Student: The target is a DUF86 domain-containing protein from a Candidatus Lokiarchaeota archaeon: MLVVIDSQIVSSRLSTIEQYLDRLERIRKEGRKAYMGDFDRRLIAERALHIAIEACIDISNHIISSRGYRKPQDYADVFKVLEENDVIESSLSNRLMDMARFRHRLVHLYSTLDNKVVFSILKENLQDIRDFAASVAELL

The starting nanobody, numbered sequentially along its chain, is: QVQLVESGGGLVQAGGSLRLSCAASGFPVSDSNMYWYRQAPGKEREWVAAILARRGSTEYADSVKGRFTISRDNAKNTVYLQMNSLKPEDTAVYYCYVLYGGSYWGQGTQVTVSA

Predicted complex (target, then binder):
């Protein structure tokens, strides 16, 4: 039996994503030099990225369950399932799956992560999260 | 499976040029931020250049800016590093790197710049 998408749950998660993206955008706008020189800013960015990506995964699981789509094989596969059902485009799906797999390393392998790679993600991949949010909002 | 294979290294005189290639498989280079690193003997591996996924924006370490150019050919799934005005301090093993669910490095290609 299919459960209808709970628009209040999805809207709450989208609001959380926007809140963390706004903070990440401020860190990005301060520039690479400021980022590399400020340990606290790097910790905030890594944690905020983790939370934002987690919210994307949570929303995806809710949609998949509510619509009766195929069961994802792992937490990154949620985005492939959304792509298969025309919720998001193929290129966005690929980038989100990469970020979902990367998410683990933001928390568990923190000391091995090159700060220049994380800053590249701030410059390039915050828009992927925004594009995800826009695609999901269209379902409401 | 993700693989990165560098090529194009060699011996060159100071002031010369080389073009390194990084052939990628298992993922599209157009969807990933791609990086060049290098490691000189007895030194830590250092970042050299990046090409970012969406618009192909490029970034460079200060030591190579103006001399090196990173680029990509999406049809060949390959990233390049054009190295001009080479100096002896550019001597290193050059590595291609991608973060695609995990950290993946190529085997490296040796660049040696003689005085």
């Amino acid at each position: 039996m299919l459960v209808v998408i709970d628009s209040q749950i999805v809207s709450s998660r989208l609001s959380t994503i926007e809140q963390y993206l706004d903070r990440l955008e401020r860190i990005r706008k301060e520039g690479r030099k400021a980022y590399m020189g400020d340990f606290d800013r790097r910790l905030i960015a890594e944690r905020a990225l983790h939370i934002a990506i987690e919210a994307c995964i949570d929303i995806s699981n809710h949609i998949i369950s509510s619509r009766g789509y195929r069961k994802p094989q792992d937490y990154a596969d949620v985005f492939k399932v959304l792509e298969e059902n025309d919720v998001i485009e193929s290129s966005l799906s690929n980038r989100l799956m990469d970020m979902a797999r990367f998410r683990h390393r933001l928390v568990h392998l923190y000391s091995t992560l090159d700060n220049k790679v994380v800053f590249s993600i701030l410059k390039e991949n915050l828009q992927d999260i925004r594009d995800f949010a826009a695609s999901v909002a269209e379902l409401l | 499976q993700v693989q990165l294979v560098e090529s194009g290294g060699g011996l060159v005189q100071a002031g010369g040029s080389l073009r390194l290639s990084c052939a990628a498989s298992g993922f599209p280079v157009s969807d990933s931020n791609m990086y060049w690193y290098r490691q000189a003997p007895g030194k830590e591996r250092e970042w050299v250049a990046a090409i970012l996924a969406r618009r192909g924006s490029t970034e460079y370490a200060d030591s190579v800016k103006g001399r090196f150019t990173i680029s990509r050919d999406n049809a060949k799934n390959t990233v390049y590093l054009q190295m001009n005005s080479l100096k002896p301090e550019d001597t290193a093993v050059y590595y291609c790197y991608v973060l695609y669910g995990g950290s993946y490095w190529g085997q490296g290609t040796q660049v040696t710049v003689s005085a």

Tutor: All structures and outcomes here are computed rather than measured, with each effect judged by comparing predicted interfaces.

Student: What does L to N at position 99 do?

Tutor: Computed binding goes down. The binder's L99, in CDR3, rests against target F102 and L113, whereas the asparagine version cannot be placed reliably. A polar amide probably suits that hydrophobic patch poorly.

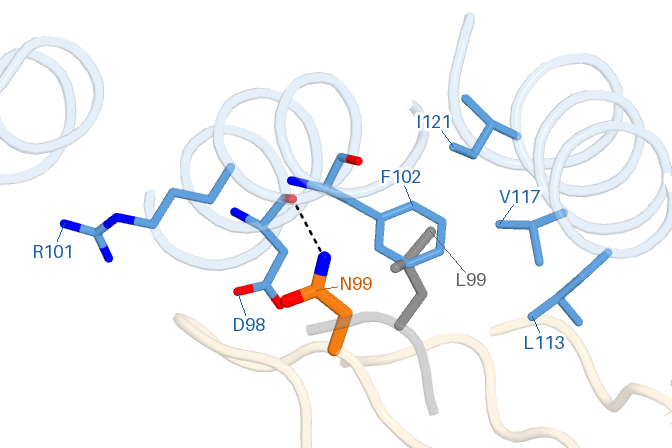
L to N at position 99 near target F102 and L113, with the old side chain gray, the new one orange and the target blue. These views use one predicted model apiece and draw its polar contacts as dashes; a bond that most other predictions lack is treated as absent in the text.

Student: How about L to Y at position 52, A to R at 53 and S to I at 103?

Tutor: This candidate scores below the parent sequence, still the starting design. In CDR2, L52 lies against target K123 and E124, and A53 grazes E124; in CDR3, S103 just reaches target R105. Larger side chains may crowd these sites, but the new arrangement is too uncertain to say.

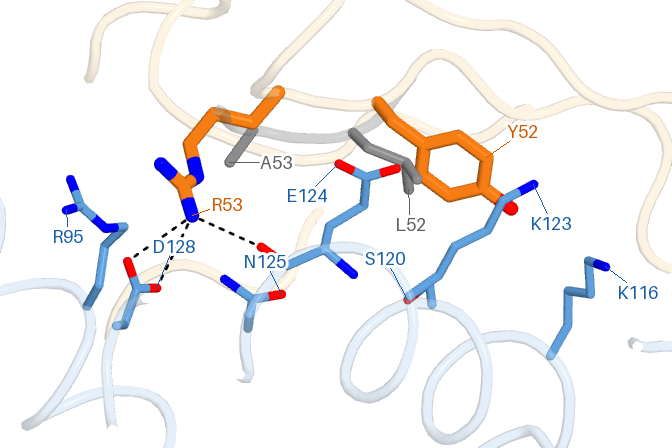
L to Y at position 52 and A to R at 53, near target K123 and E124.

Student: And D to A at position 31, N to D at 33 and Y to W at 35?

Tutor: These CDR1 substitutions are computed to be unfavorable, with no dependable binding geometry. Originally, D31 hydrogen-bonds to target N94 and pairs with R95, N33 bonds to target N125, and Y35 covers target V117 and S120, bonding to the serine. Their separate effects cannot be told apart.

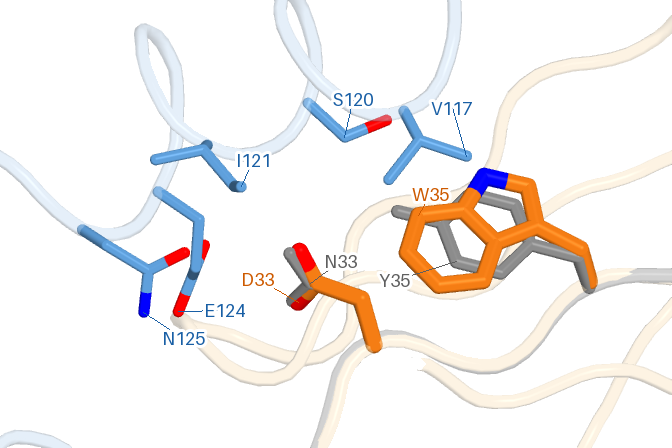
Y to W at position 35 and N to D at 33, overlaid on the parent's pose near target V117, S120 and N125.

Student: What about A to N at position 53 alone?

Tutor: Computed binding goes up, making this the parent sequence. Alanine only brushes target E124, while asparagine hydrogen-bonds to target N125. The binder's S32 also gains a bond to target D98, although D31 loses its links to target N94 and R95. The new polar contacts apparently outweigh that loss.

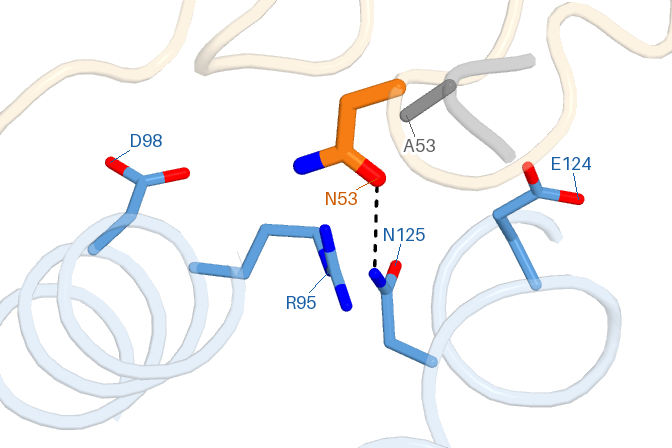
A to N at position 53, near target E124 and N125.

Student: Suppose we take Y to L at position 35 with G to S at 101?

Tutor: That candidate is much less likely to bind, by the model, and its placement is unclear. Leucine lacks the ring that Y35 lays against target V117 and S120, and serine adds a side chain where G101 skims target D98 and R101. Either could be responsible.

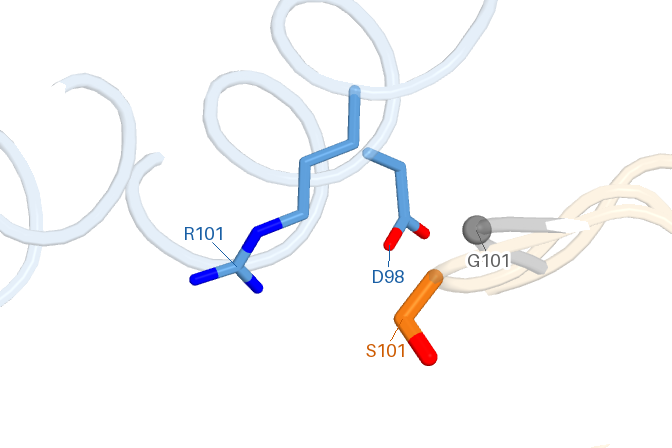
G to S at position 101, near target D98 and R101.

Student: And G to W at position 101 by itself?

Tutor: It scores far below the parent sequence. Glycine makes only glancing contact with target D98 and R101, and tryptophan leaves no trustworthy complex to inspect. Perhaps CDR3, in this sequence, cannot accommodate the large ring.

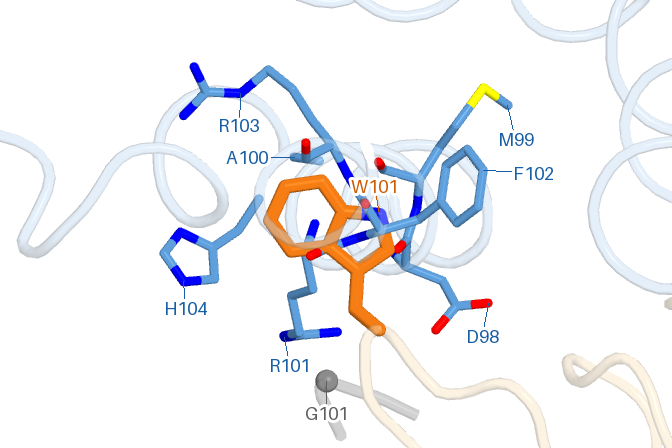
G to W at position 101, overlaid on the parent's pose near target D98, R101 and H104.

Student: What happens with D to S at position 31 and R to L at 55?

Tutor: Computed binding rises sharply, and both substitutions enter the parent sequence. Position 31 touches the target only lightly before and after. L55 keeps the backbone hydrogen bond to target E124 but trades arginine's salt bridge for close packing. The binder's G56 backbone and S57 now bond to E124 too, and Y35 regains its bond to target S120. CDR2 seems to fit better around that glutamate, though neither substitution can be credited alone.

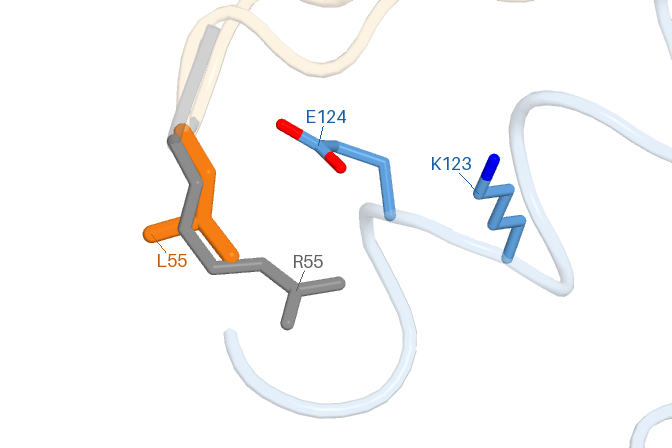
R to L at position 55, near target K123 and E124.

Student: Take N to S at position 53, G to W at 101 and S to D at 103.

Tutor: The combination is computed to be favorable and becomes the parent sequence. Like asparagine, S53 sits against target R95 and bonds to N125. W101 spreads across target D74, A76, R101 and H104, where glycine had little contact, and the negative D103 turns a hydrogen bond with target R105 into a salt bridge. The binder's S31 also settles against target N94. Since this tryptophan lowered computed binding earlier, its effect seems to depend on the surrounding sequence.

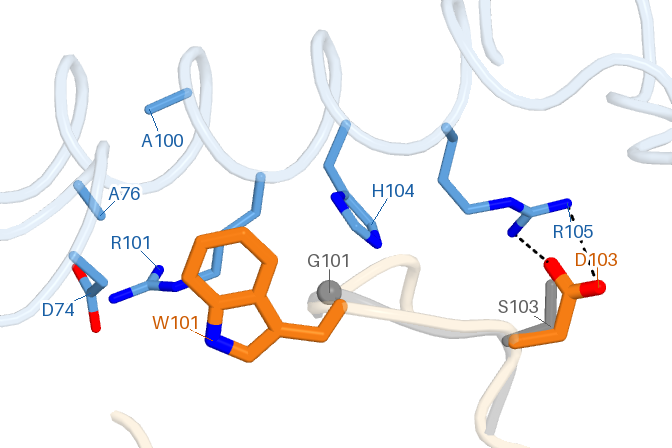
G to W at position 101 and S to D at 103, near target D74, A76, R101, H104 and R105.

Student: How does R to Y at position 54 fare?

Tutor: Computed binding falls steeply, and no convincing pose emerges. Despite the like charge of target R95 nearby, the binder's R54 forms salt bridges with target D128 and D131 and lies along R95, E124 and Q127. Tyrosine is neutral, so losing that charge pairing is a likely cause.

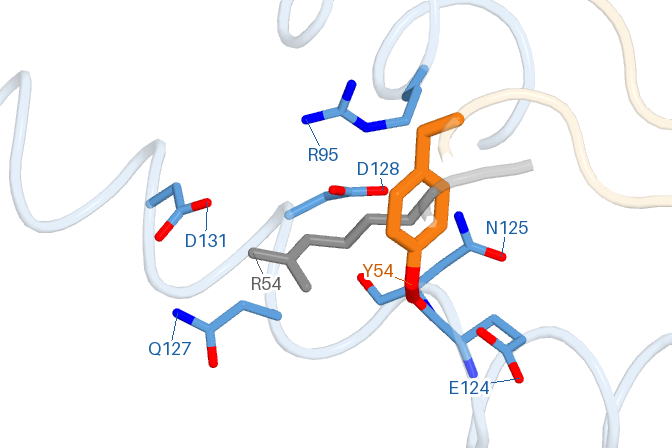
R to Y at position 54, near target R95, D128 and D131.

Student: What of L to F at position 52, R to W at 54 and T to N at 58?

Tutor: The candidate scores far below the parent sequence, with its geometry unresolved. L52 fits against target S120, K123 and E124, while T58 hardly reaches K123. Tryptophan, like tyrosine, cannot supply the salt bridges of R54, although the other substitutions may contribute.

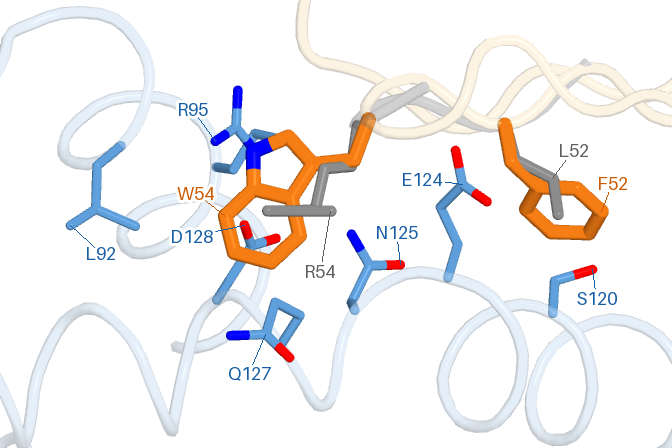
R to W at position 54 and L to F at 52, overlaid on the parent's pose near target S120, E124 and D128.

Student: And G to F at position 102?

Tutor: By the model, it is far less likely to bind. Either residue merely grazes target R105, yet over in CDR2, G56 and S57 lose their hydrogen bonds to target E124. The local contacts don't explain this; glycine may permit a CDR3 shape that seats the whole binder.

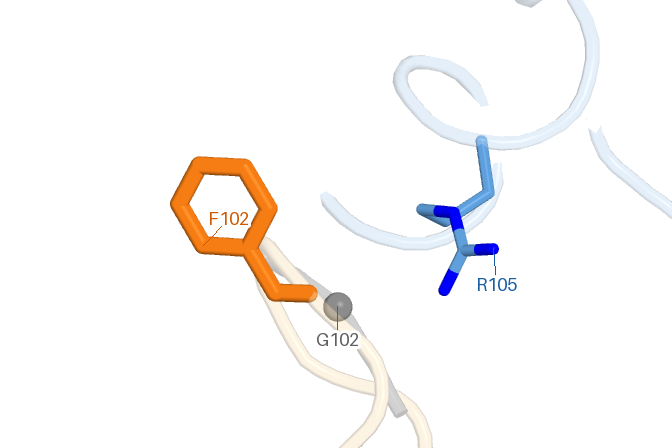
G to F at position 102, near target R105.

Student: Consider S to T at position 32, S to R at 53 and L to M at 99.

Tutor: Together they are computed to be strongly unfavorable, and the new contacts are uncertain. In the parent sequence, S32 bonds to target D98, S53 bonds to target N125, and L99 leans on target F102 and R105. Arginine at 53 might be repelled by the adjacent target R95, but it never appears without other substitutions.

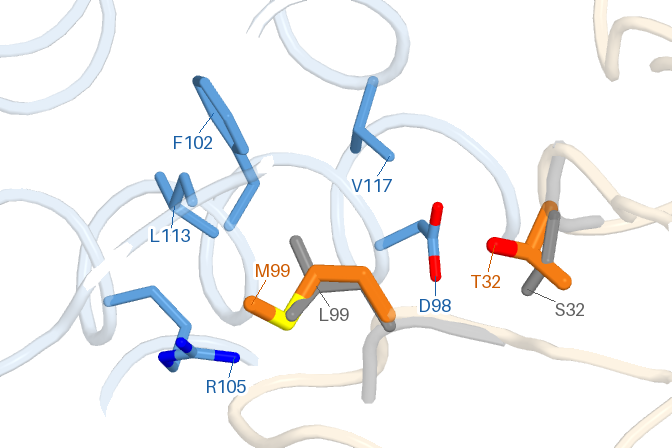
L to M at position 99 and S to T at 32, overlaid on the parent's pose near target D98, F102 and R105.

Student: What about S to G at position 31, S to G at 57 and T to I at 58?

Tutor: Computed binding goes down a long way, leaving no reliable placement. The glycines remove the side chains that rest on target N94 and bond to target E124, respectively, and may loosen both loops. T58 scarcely meets target K123, so isoleucine's part is unclear.

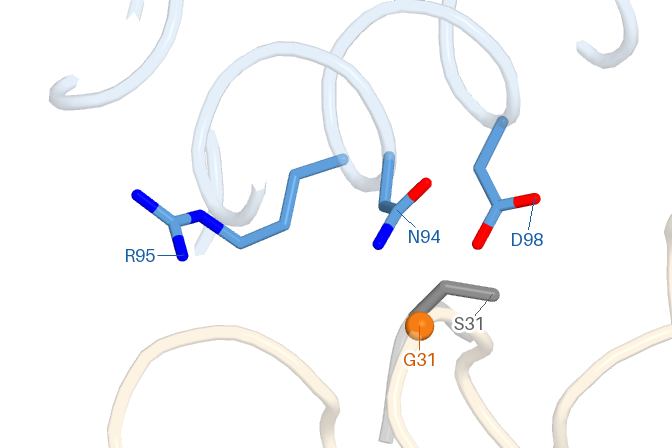
S to G at position 31, near target N94, R95 and D98.

Student: Then Y to K at position 35?

Tutor: It scores far below the parent sequence and cannot be positioned with confidence. Y35 offers target V117 and S120 both a flat ring and a hydrogen bond. Tryptophan, leucine and lysine each lack that combination of ring and hydroxyl, which may be what matters, though only lysine appears alone.

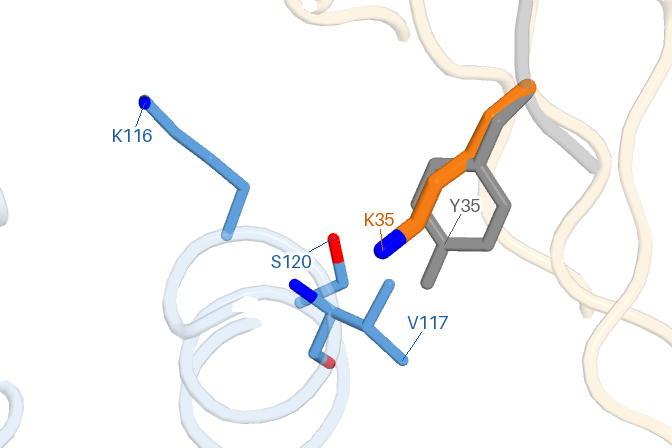
Y to K at position 35, overlaid on the parent's pose near target K116, V117 and S120.

Student: How about S to I at position 31?

Tutor: This substitution is computed to be highly unfavorable. Serine nestles against target N94, while isoleucine yields no credible arrangement. A branched, hydrophobic side chain is plausibly awkward on this polar surface.

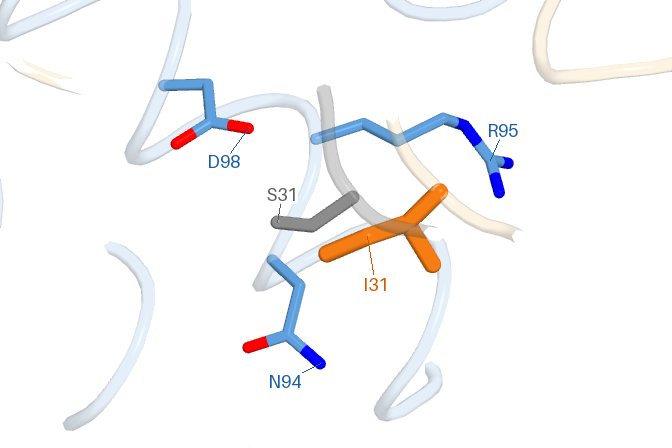
S to I at position 31, near target N94, R95 and D98.

Student: What follows from L to S at position 99, Y to T at 100 and W to S at 101?

Tutor: Computed binding drops heavily, and the binder shifts. The original large side chains cover target F102, R105, R101 and H104, among others. Now S99 makes only faint contacts, while T100 and S101 form backbone hydrogen bonds with target R101. CDR1 finds new bonds but loses those from S32 to target D98 and N33 to target N125. The added bonds apparently cannot replace the lost packing.

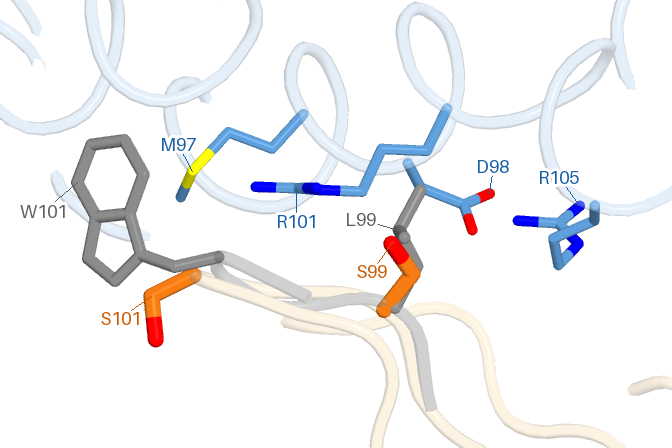
W to S at position 101 and L to S at 99, with the old binder overlaid on the new pose near target D98, R101 and R105.

Student: And L to N at position 52 with S to V at 57?

Tutor: The pair makes binding much less likely, by the model. N52 gains a bond to target N125 but loses leucine's packing against S120 and K123. V57 touches target E124 but has no hydroxyl to bond with it, and the backbone bonds from the binder's R54 and L55 to E124 vanish. Unravelling that network probably accounts for the decline.

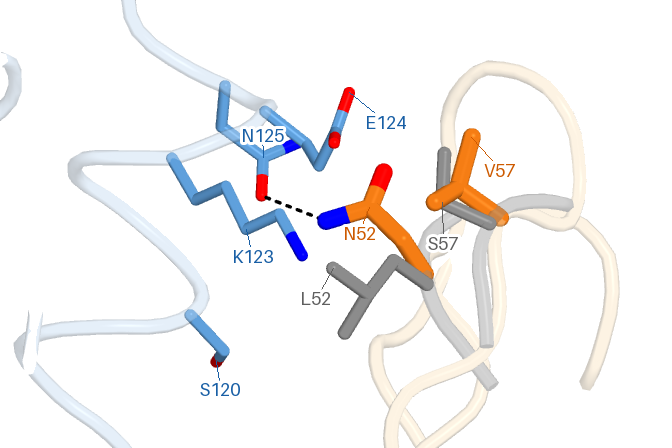
L to N at position 52 and S to V at 57, near target S120, K123, E124 and N125.

Student: Which design is best overall?

Tutor: The one carrying S31, S53, L55, W101 and D103. It scores far above the starting design, and its predicted interface is confident: QVQLVESGGGLVQAGGSLRLSCAASGFPVSSSNMYWYRQAPGKEREWVAAILSRLGSTEYADSVKGRFTISRDNAKNTVYLQMNSLKPEDTAVYYCYVLYWGDYWGQGTQVTVSA

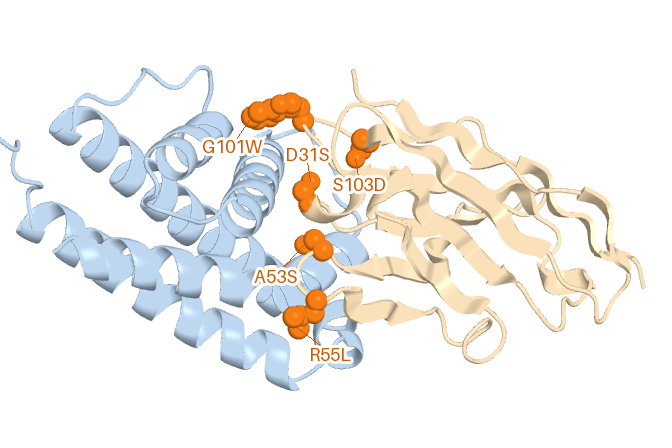
The final complex, with the target pale blue, the binder pale orange and the side chains that differ from the start as orange spheres.

Student: So what does this target want from a binder?

Tutor: The predictions favor a CDR2 that surrounds target E124, using backbone bonds from positions 54 to 56, a serine hydroxyl at 57 and leucines at 52 and 55. They favor arginine at 54 for target D128 and D131, and a small polar residue at 53 for target N125.

In CDR1, they favor serine at 31 beside target N94, hydrogen bonds from S32 and N33 to target D98 and N125, and tyrosine at 35 on target V117 and S120. In CDR3, they favor leucine at 99 against target F102, glycine at 102 and, in this context, aromatics at 100 and 101 around target R101, with aspartate at 103 facing target R105. The binder's Y37, W47 and E59 also meet target D114, K116 and K123, respectively, but are never varied.

The predictions disfavor aromatics at 54, lysine at 35, isoleucine at 31, asparagine at 99, phenylalanine at 102, and shrinking the large CDR3 side chains together.